Target: copper chaperone PCu(A)C from Burkholderiales

Target sequence: MNRLLSLLATALFSTSALAQVTVLEPWVRATVPQQKAAGAFMRVQSANAARLVGVSTPVAGRAELHEMAMENNTMRMRQVDAVELPAGKPVDLASGGYHVMFFDLKRQLKEGESVPVTLVVEDAAKKKSSVTVEAKVQPMSYVAPKAAGHHH

Starting minibinder: EEEEERKKKRYLYIADFLYKDKNGKYQKFRFEADAYNRREAKYDFLFFFLFFGFSLNDIIFFIFYKEREQ

Predicted structure:
Amino acid sequence: MNRLLSLLATALFSTSALAQVTVLEPWVRATVPQQKAAGAFMRVQSANAARLVGVSTPVAGRAELHEMAMENNTMRMRQVDAVELPAGKPVDLASGGYHVMFFDLKRQLKEGESVPVTLVVEDAAKKKSSVTVEAKVQPMSYVAPKAAGHHH
Amino acid sequence: EEEEERKKKRYLYIADFLYKDKNGKYQKFRFEADAYNRREAKYDFLFFFLFFGFSLNDIIFFIFYKEREQ
């Protein structure tokens, strides 16, 4: 009797979840007590073309999207207002491109904790939505799995 | 809104450093960051070092300064 209703509810719920922005492997590096900034890393995938236009966390006074680029033998880092999210393609907020910086940390980030990170995404119609994920605090010595290696 | 933008002016910060690579060769690198202040620029620099796996023990020296735009 109640199995049909349960199956229908599960199917509808699952379909709705697949339409949302997906954040994969969110993490931050543990900090020393005096540290006032930290990087956050993740991959972001949007089902439809969209723009990542904001980032925030309750553990920092400010969070920014940064672009890192190599120009000849010079590495340059600067704040950007948005990161493009092509439909169905994961975007790496990590090495060789874009990443998240937290400034004015309100407390030490300790290995084993989780840090909430909120992403604000703007669709093609300029409609904004938010996704909150829990970033794992990794050891200070943590080395992320090999992604691109020596590509530039 | 423009008043706030003027107060949050970013400056170009530069770190030039000499690094001993894994082959024992000395490499000169430049790191540049647009940052509101020296402290935040230093965090951008440290982010670069830690993320790319540079070891502080392999840095021979560095010079860190703000470039004047005037």

All structures and binding outcomes here were predicted by a model rather than measured.

## Design 1: E32F and Y36W

Binder Glu32 paired its backbone with target Met75 and Met77 and formed a salt bridge with Arg76, while binder Tyr36 lay against target Arg62. With E32F and Y36W, predicted affinity was far lower than for the starting baseline. No reliable bound structure emerged to show which edit was responsible.

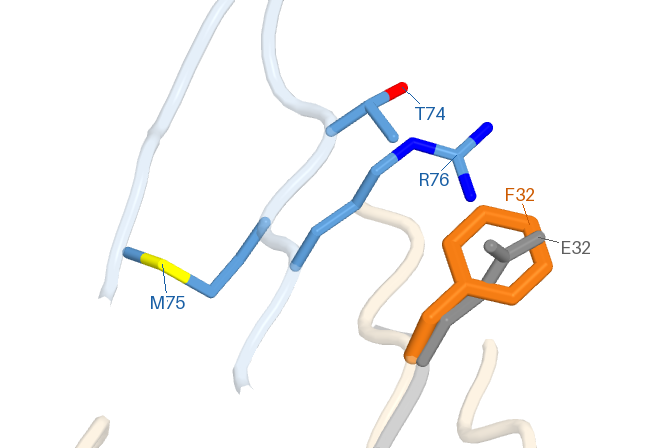
E32F beside target Thr74, Met75 and Arg76, with the old side chain gray, the new one orange and target residues blue. Throughout, dashed lines are the polar contacts of just the one model drawn; only those that persist from model to model count as bonds in the text.

## Design 2: E40Y and Y43L

In the binder's second helix, E40Y replaced a salt-bridge partner of target Arg62, and Y43L replaced a ring that lay along target Gln35 to Ala37 and hydrogen-bonded to the Lys36 backbone. The modelled interface deteriorated sharply. The binder could not be placed with confidence, possibly because both polar links were removed.

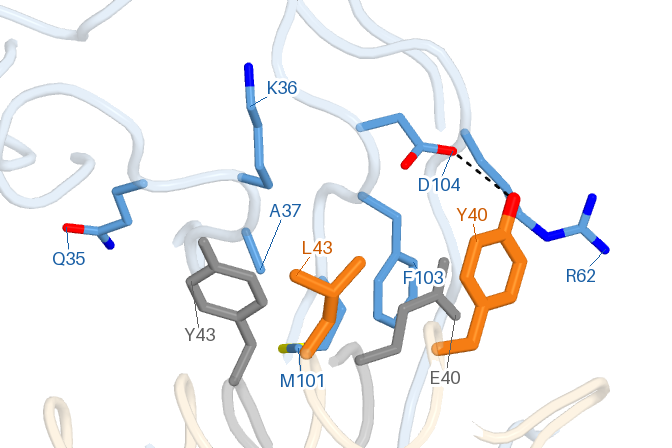
E40Y and Y43L near target Lys36, Ala37, Arg62 and Phe103.

## Design 3: R39K and Y43V

R39K changed the arginine paired with target Asp104, and Y43V removed the ring beside target Lys36. The design underperformed the baseline in silico. Binder Lys39 found no stable partner and Val43 reached only target Ala37, losses that probably outweighed new strand contacts with target Asn73 and Met75.

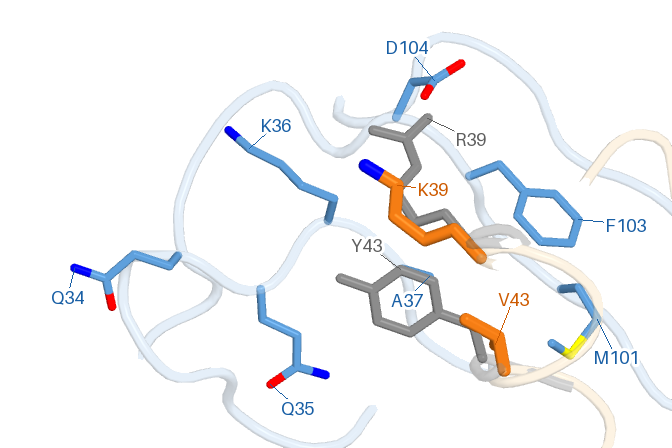
R39K and Y43V near target Lys36, Ala37 and Asp104.

## Design 4: E32D and F48L

E32D shortened the acid facing target Arg76, and F48L replaced a helix ring resting on target Met68 and Met75. Predicted affinity was much lower. There was no dependable complex to inspect, but aspartate generally favors strands less than glutamate and may have loosened the backbone pairing.

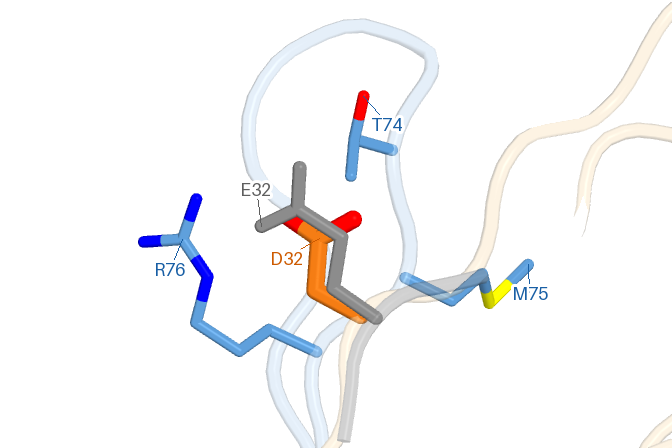
E32D, overlaid on the baseline pose, beside target Thr74, Met75 and Arg76.

## Design 5: F29T and Y43N

F29T altered a strand residue that only grazed target Asn73, while Y43N put a short amide in place of the ring bonded to target Lys36. The pair underperformed by a wide margin in silico. The binding geometry was too uncertain to explain why.

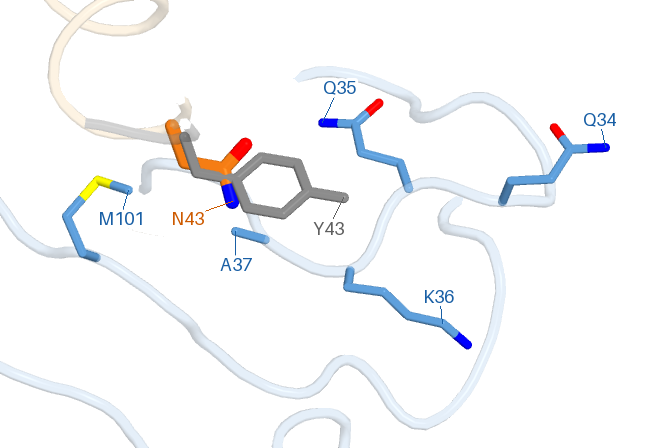
Y43N near target Gln35, Lys36 and Ala37.

## Design 6: E32L and D34E

E32L and D34E fell on the binder's second strand, where Glu32 had bridged to target Arg76 and Asp34 had touched target Arg78. The modelled interface improved, and both edits entered the baseline.

Both positions kept their backbone hydrogen bonds, and Leu32 lay against target Thr74 and Arg76, so the salt bridge appeared dispensable. Binder Lys28, Phe29 and Phe48 gained contacts with target Asn73, Met75 and Arg76, respectively, suggesting a better-seated strand.

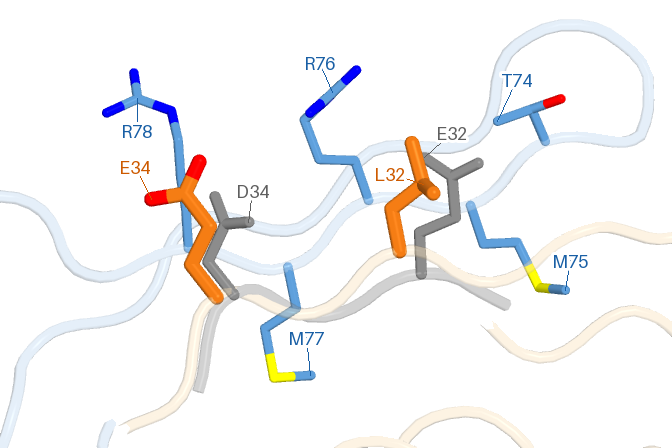
E32L and D34E along target Thr74 to Arg78.

## Design 7: D21N and F45Y

D21N in the first strand and F45Y in the second helix changed residues with no lasting target contact. Predicted affinity was lower than the baseline's. Neither new residue engaged the target, but binder Lys28, Phe48 and Phe54 lost contacts while Phe29 gained one, hinting at an indirect shift.

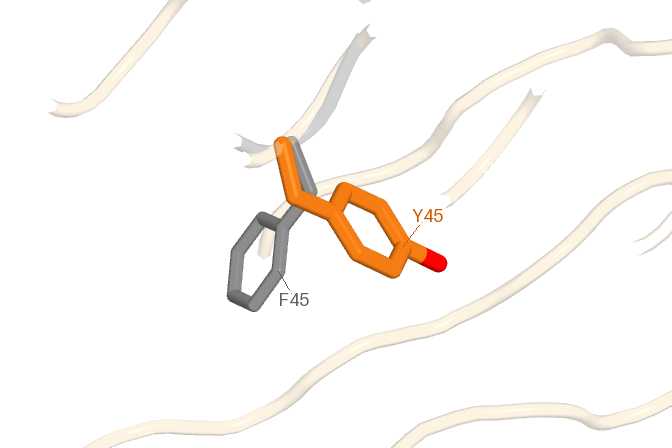
F45Y, with no target residue close enough to draw.

## Design 8: R30P and E40Q

R30P replaced a strand residue whose backbone bonded to target Asn73 and Met75, and E40Q neutralized the partner of target Arg62. A large deterioration of the modelled interface followed, leaving no trustworthy pose. Proline lacks the amide hydrogen used in strand pairing and glutamine cannot form a salt bridge, so either could have contributed.

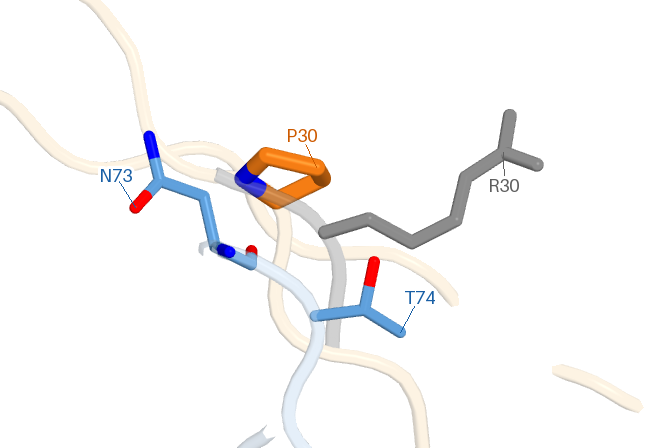
R30P, overlaid on the baseline pose, beside target Asn73 and Thr74.

## Design 9: Y43S and F54Y

Y43S removed the ring against target Lys36 and Ala37, and F54Y added a hydroxyl to a loop residue touching target Met75. In silico, the design greatly underperformed. Binder Ser43 merely brushed target Ala37 and Met101, and binder Tyr54 held no steady contact, so lost packing at both sites was a plausible cause.

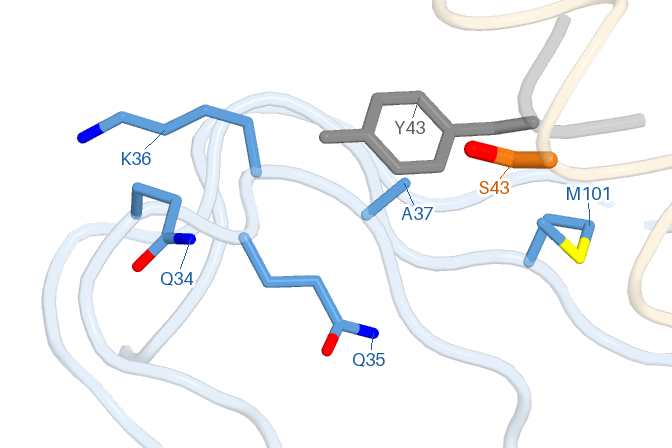
Y43S near target Lys36, Ala37 and Met101.

## Design 10: Y43D and F51E

Y43D and F51E exchanged helix rings for acids. The first ring had touched target Lys36 and Ala37, the second target Met68, Ala94 and Ser95. Predicted affinity was higher, making this the new baseline.

Binder Glu51 formed a salt bridge with target Arg29 and lay against Phe41 and Ser95. Binder Asp43 touched target Lys36 but sat near the like-charged Asp104. The new bridge may have compensated for losing the tyrosine, although neither edit was tested alone.

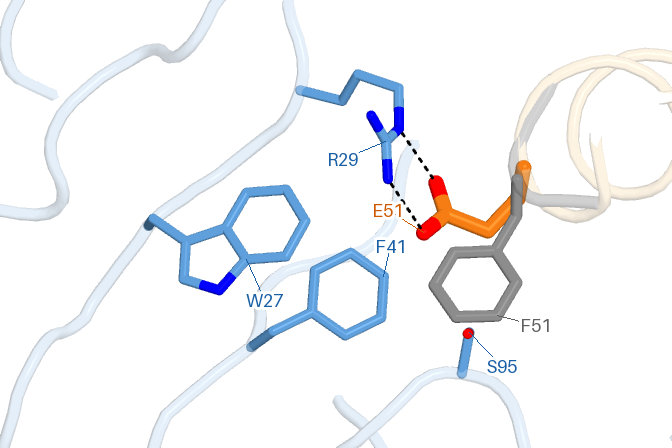
F51E near target Arg29, Phe41 and Ser95, with the old binder overlaid on the new pose.

## Design 11: L46Q and E51R

L46Q changed a leucine touching target Gln35, and E51R reversed the charge facing target Arg29. The modelled interface deteriorated severely. Binder Gln46 had no stable contact, and Arg51 lay on target Met68 without the salt bridge, consistent with a preference for an acid near target Arg29.

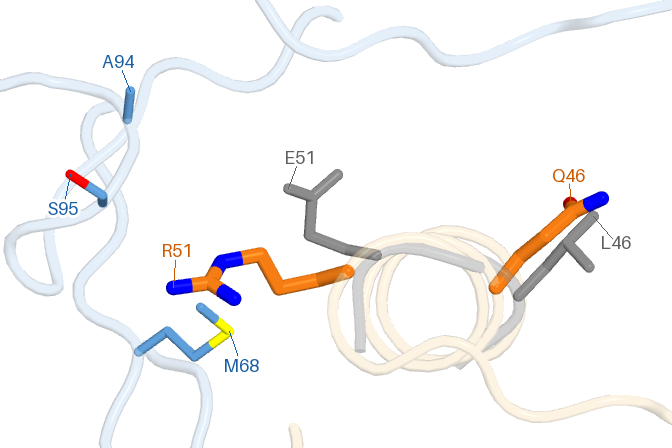
E51R and L46Q with target Met68, Ala94 and Ser95, the old binder overlaid on the new pose.

## Design 12: F49L and L50Q

F49L changed a helix residue with no settled target contact, and L50Q one that only skimmed target Val32, Gln35 and Met140. The design outperformed the baseline in silico and replaced it. Binder Leu49 remained unengaged, while Gln50 rested against target Arg29, whose charged surroundings may suit an amide. Binder Asp43 also moved away from target Asp104, possibly easing repulsion.

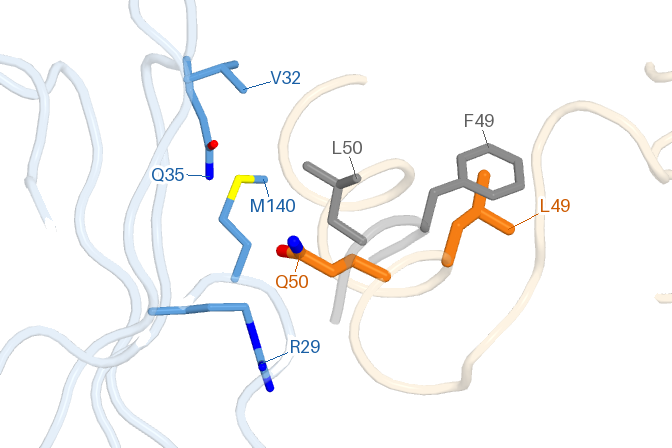
L50Q and F49L with target Arg29, Val32, Gln35 and Met140.

## Design 13: E40D and D44A

E40D shortened the acid paired with target Arg62, and D44A trimmed a residue touching target Met77 and Phe103. Predicted affinity was about the same, so the baseline stood. Binder Asp40 kept the salt bridge and Ala44 still reached target Met77, which probably explained the tolerance.

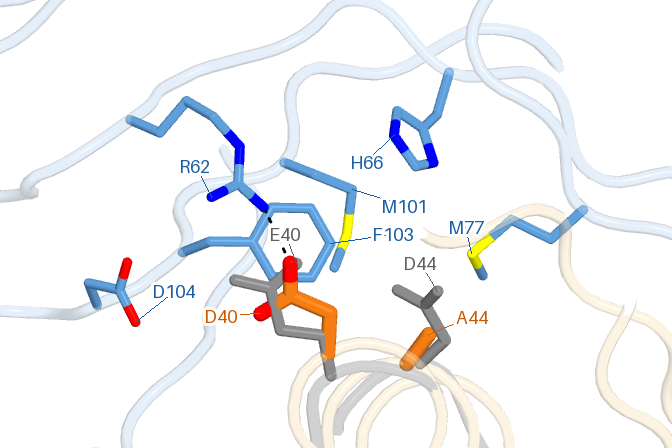
E40D and D44A near target Arg62, Met77 and Phe103.

## Design 14: K25E and S55P

Neither the strand lysine changed by K25E nor the loop serine changed by S55P had consistently touched the target. The modelled interface deteriorated. The new residues also stayed unengaged, while binder Phe31, Phe47 and Phe48 shifted or lost contacts among the target's methionines. No direct cause was evident.

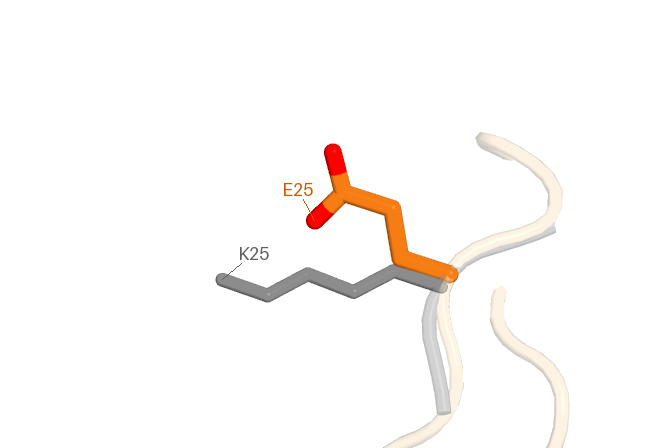
K25E, with no target residue near enough to show.

## Design 15: E40D and N57K

E40D again shortened the partner of target Arg62, now alongside N57K at a loop position without steady target contact. The design roughly matched the baseline in silico and was not kept. Binder Asp40 preserved the bridge and Lys57 added no contact, suggesting that charge mattered more than length at position 40.

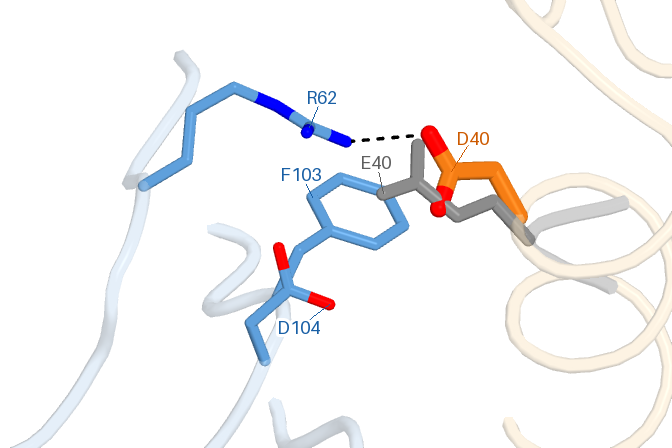
E40D near target Arg62, Phe103 and Asp104.

## Design 16: E40D and F48Y

E40D, opposite target Arg62, was combined with F48Y, at a ring lying on target Met70 and Met75. Predicted affinity was essentially unchanged, and neither edit was retained. Binder Tyr48 lay on target Met68 and Met75, and binder Asp40 held its bridge. That apparently sufficed, although binder Arg10 and Arg39 lost their bridges to target Glu64 and Asp104.

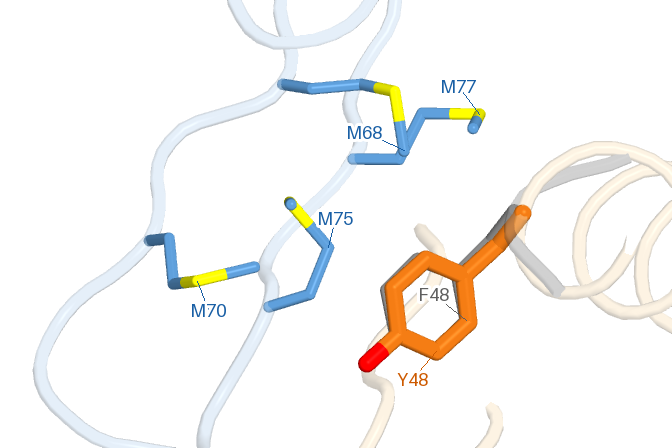
F48Y among target Met68, Met70, Met75 and Met77.

## Final design

The best design carried E32L, D34E, Y43D, F49L, L50Q and F51E, and its predicted affinity was far higher than the starting design's.

Final sequence: EEEEERKKKRYLYIADFLYKDKNGKYQKFRFLAEAYNRREAKDDFLFFLQEFGFSLNDIIFFIFYKEREQ

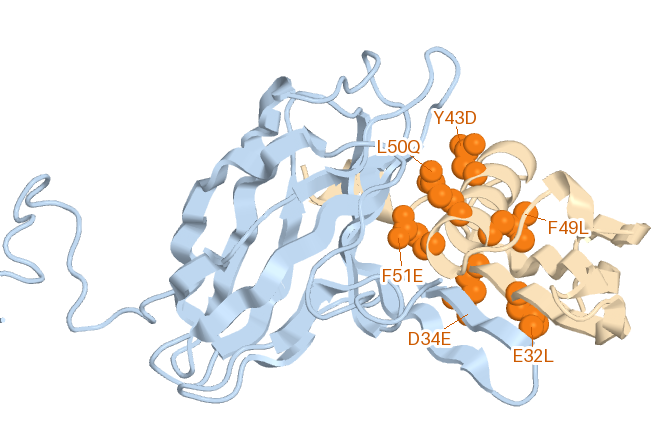
The final complex, with the target pale blue, the binder pale orange and side chains that differ from the start as orange spheres.

The predictions favored a binder strand whose positions 30, 32 and 34 paired through the backbone with target Asn73, Met75 and Met77, with leucine accepted at 32. Binder aromatics at 31, 47, 48 and 52 covered the target's methionine-rich surface, where broad rings suit flexible, nonpolar side chains. Around that patch, the favored pattern was an acid of either length at binder position 40 facing target Arg62, and binder Gln50 and Glu51 facing target Arg29.

Because edits came in pairs, the cautions are tentative. The predictions disfavored binders with proline at 30, phenylalanine or aspartate at 32, a neutral residue at 40 or arginine at 51, as well as every replacement tried for Tyr43 except aspartate together with F51E.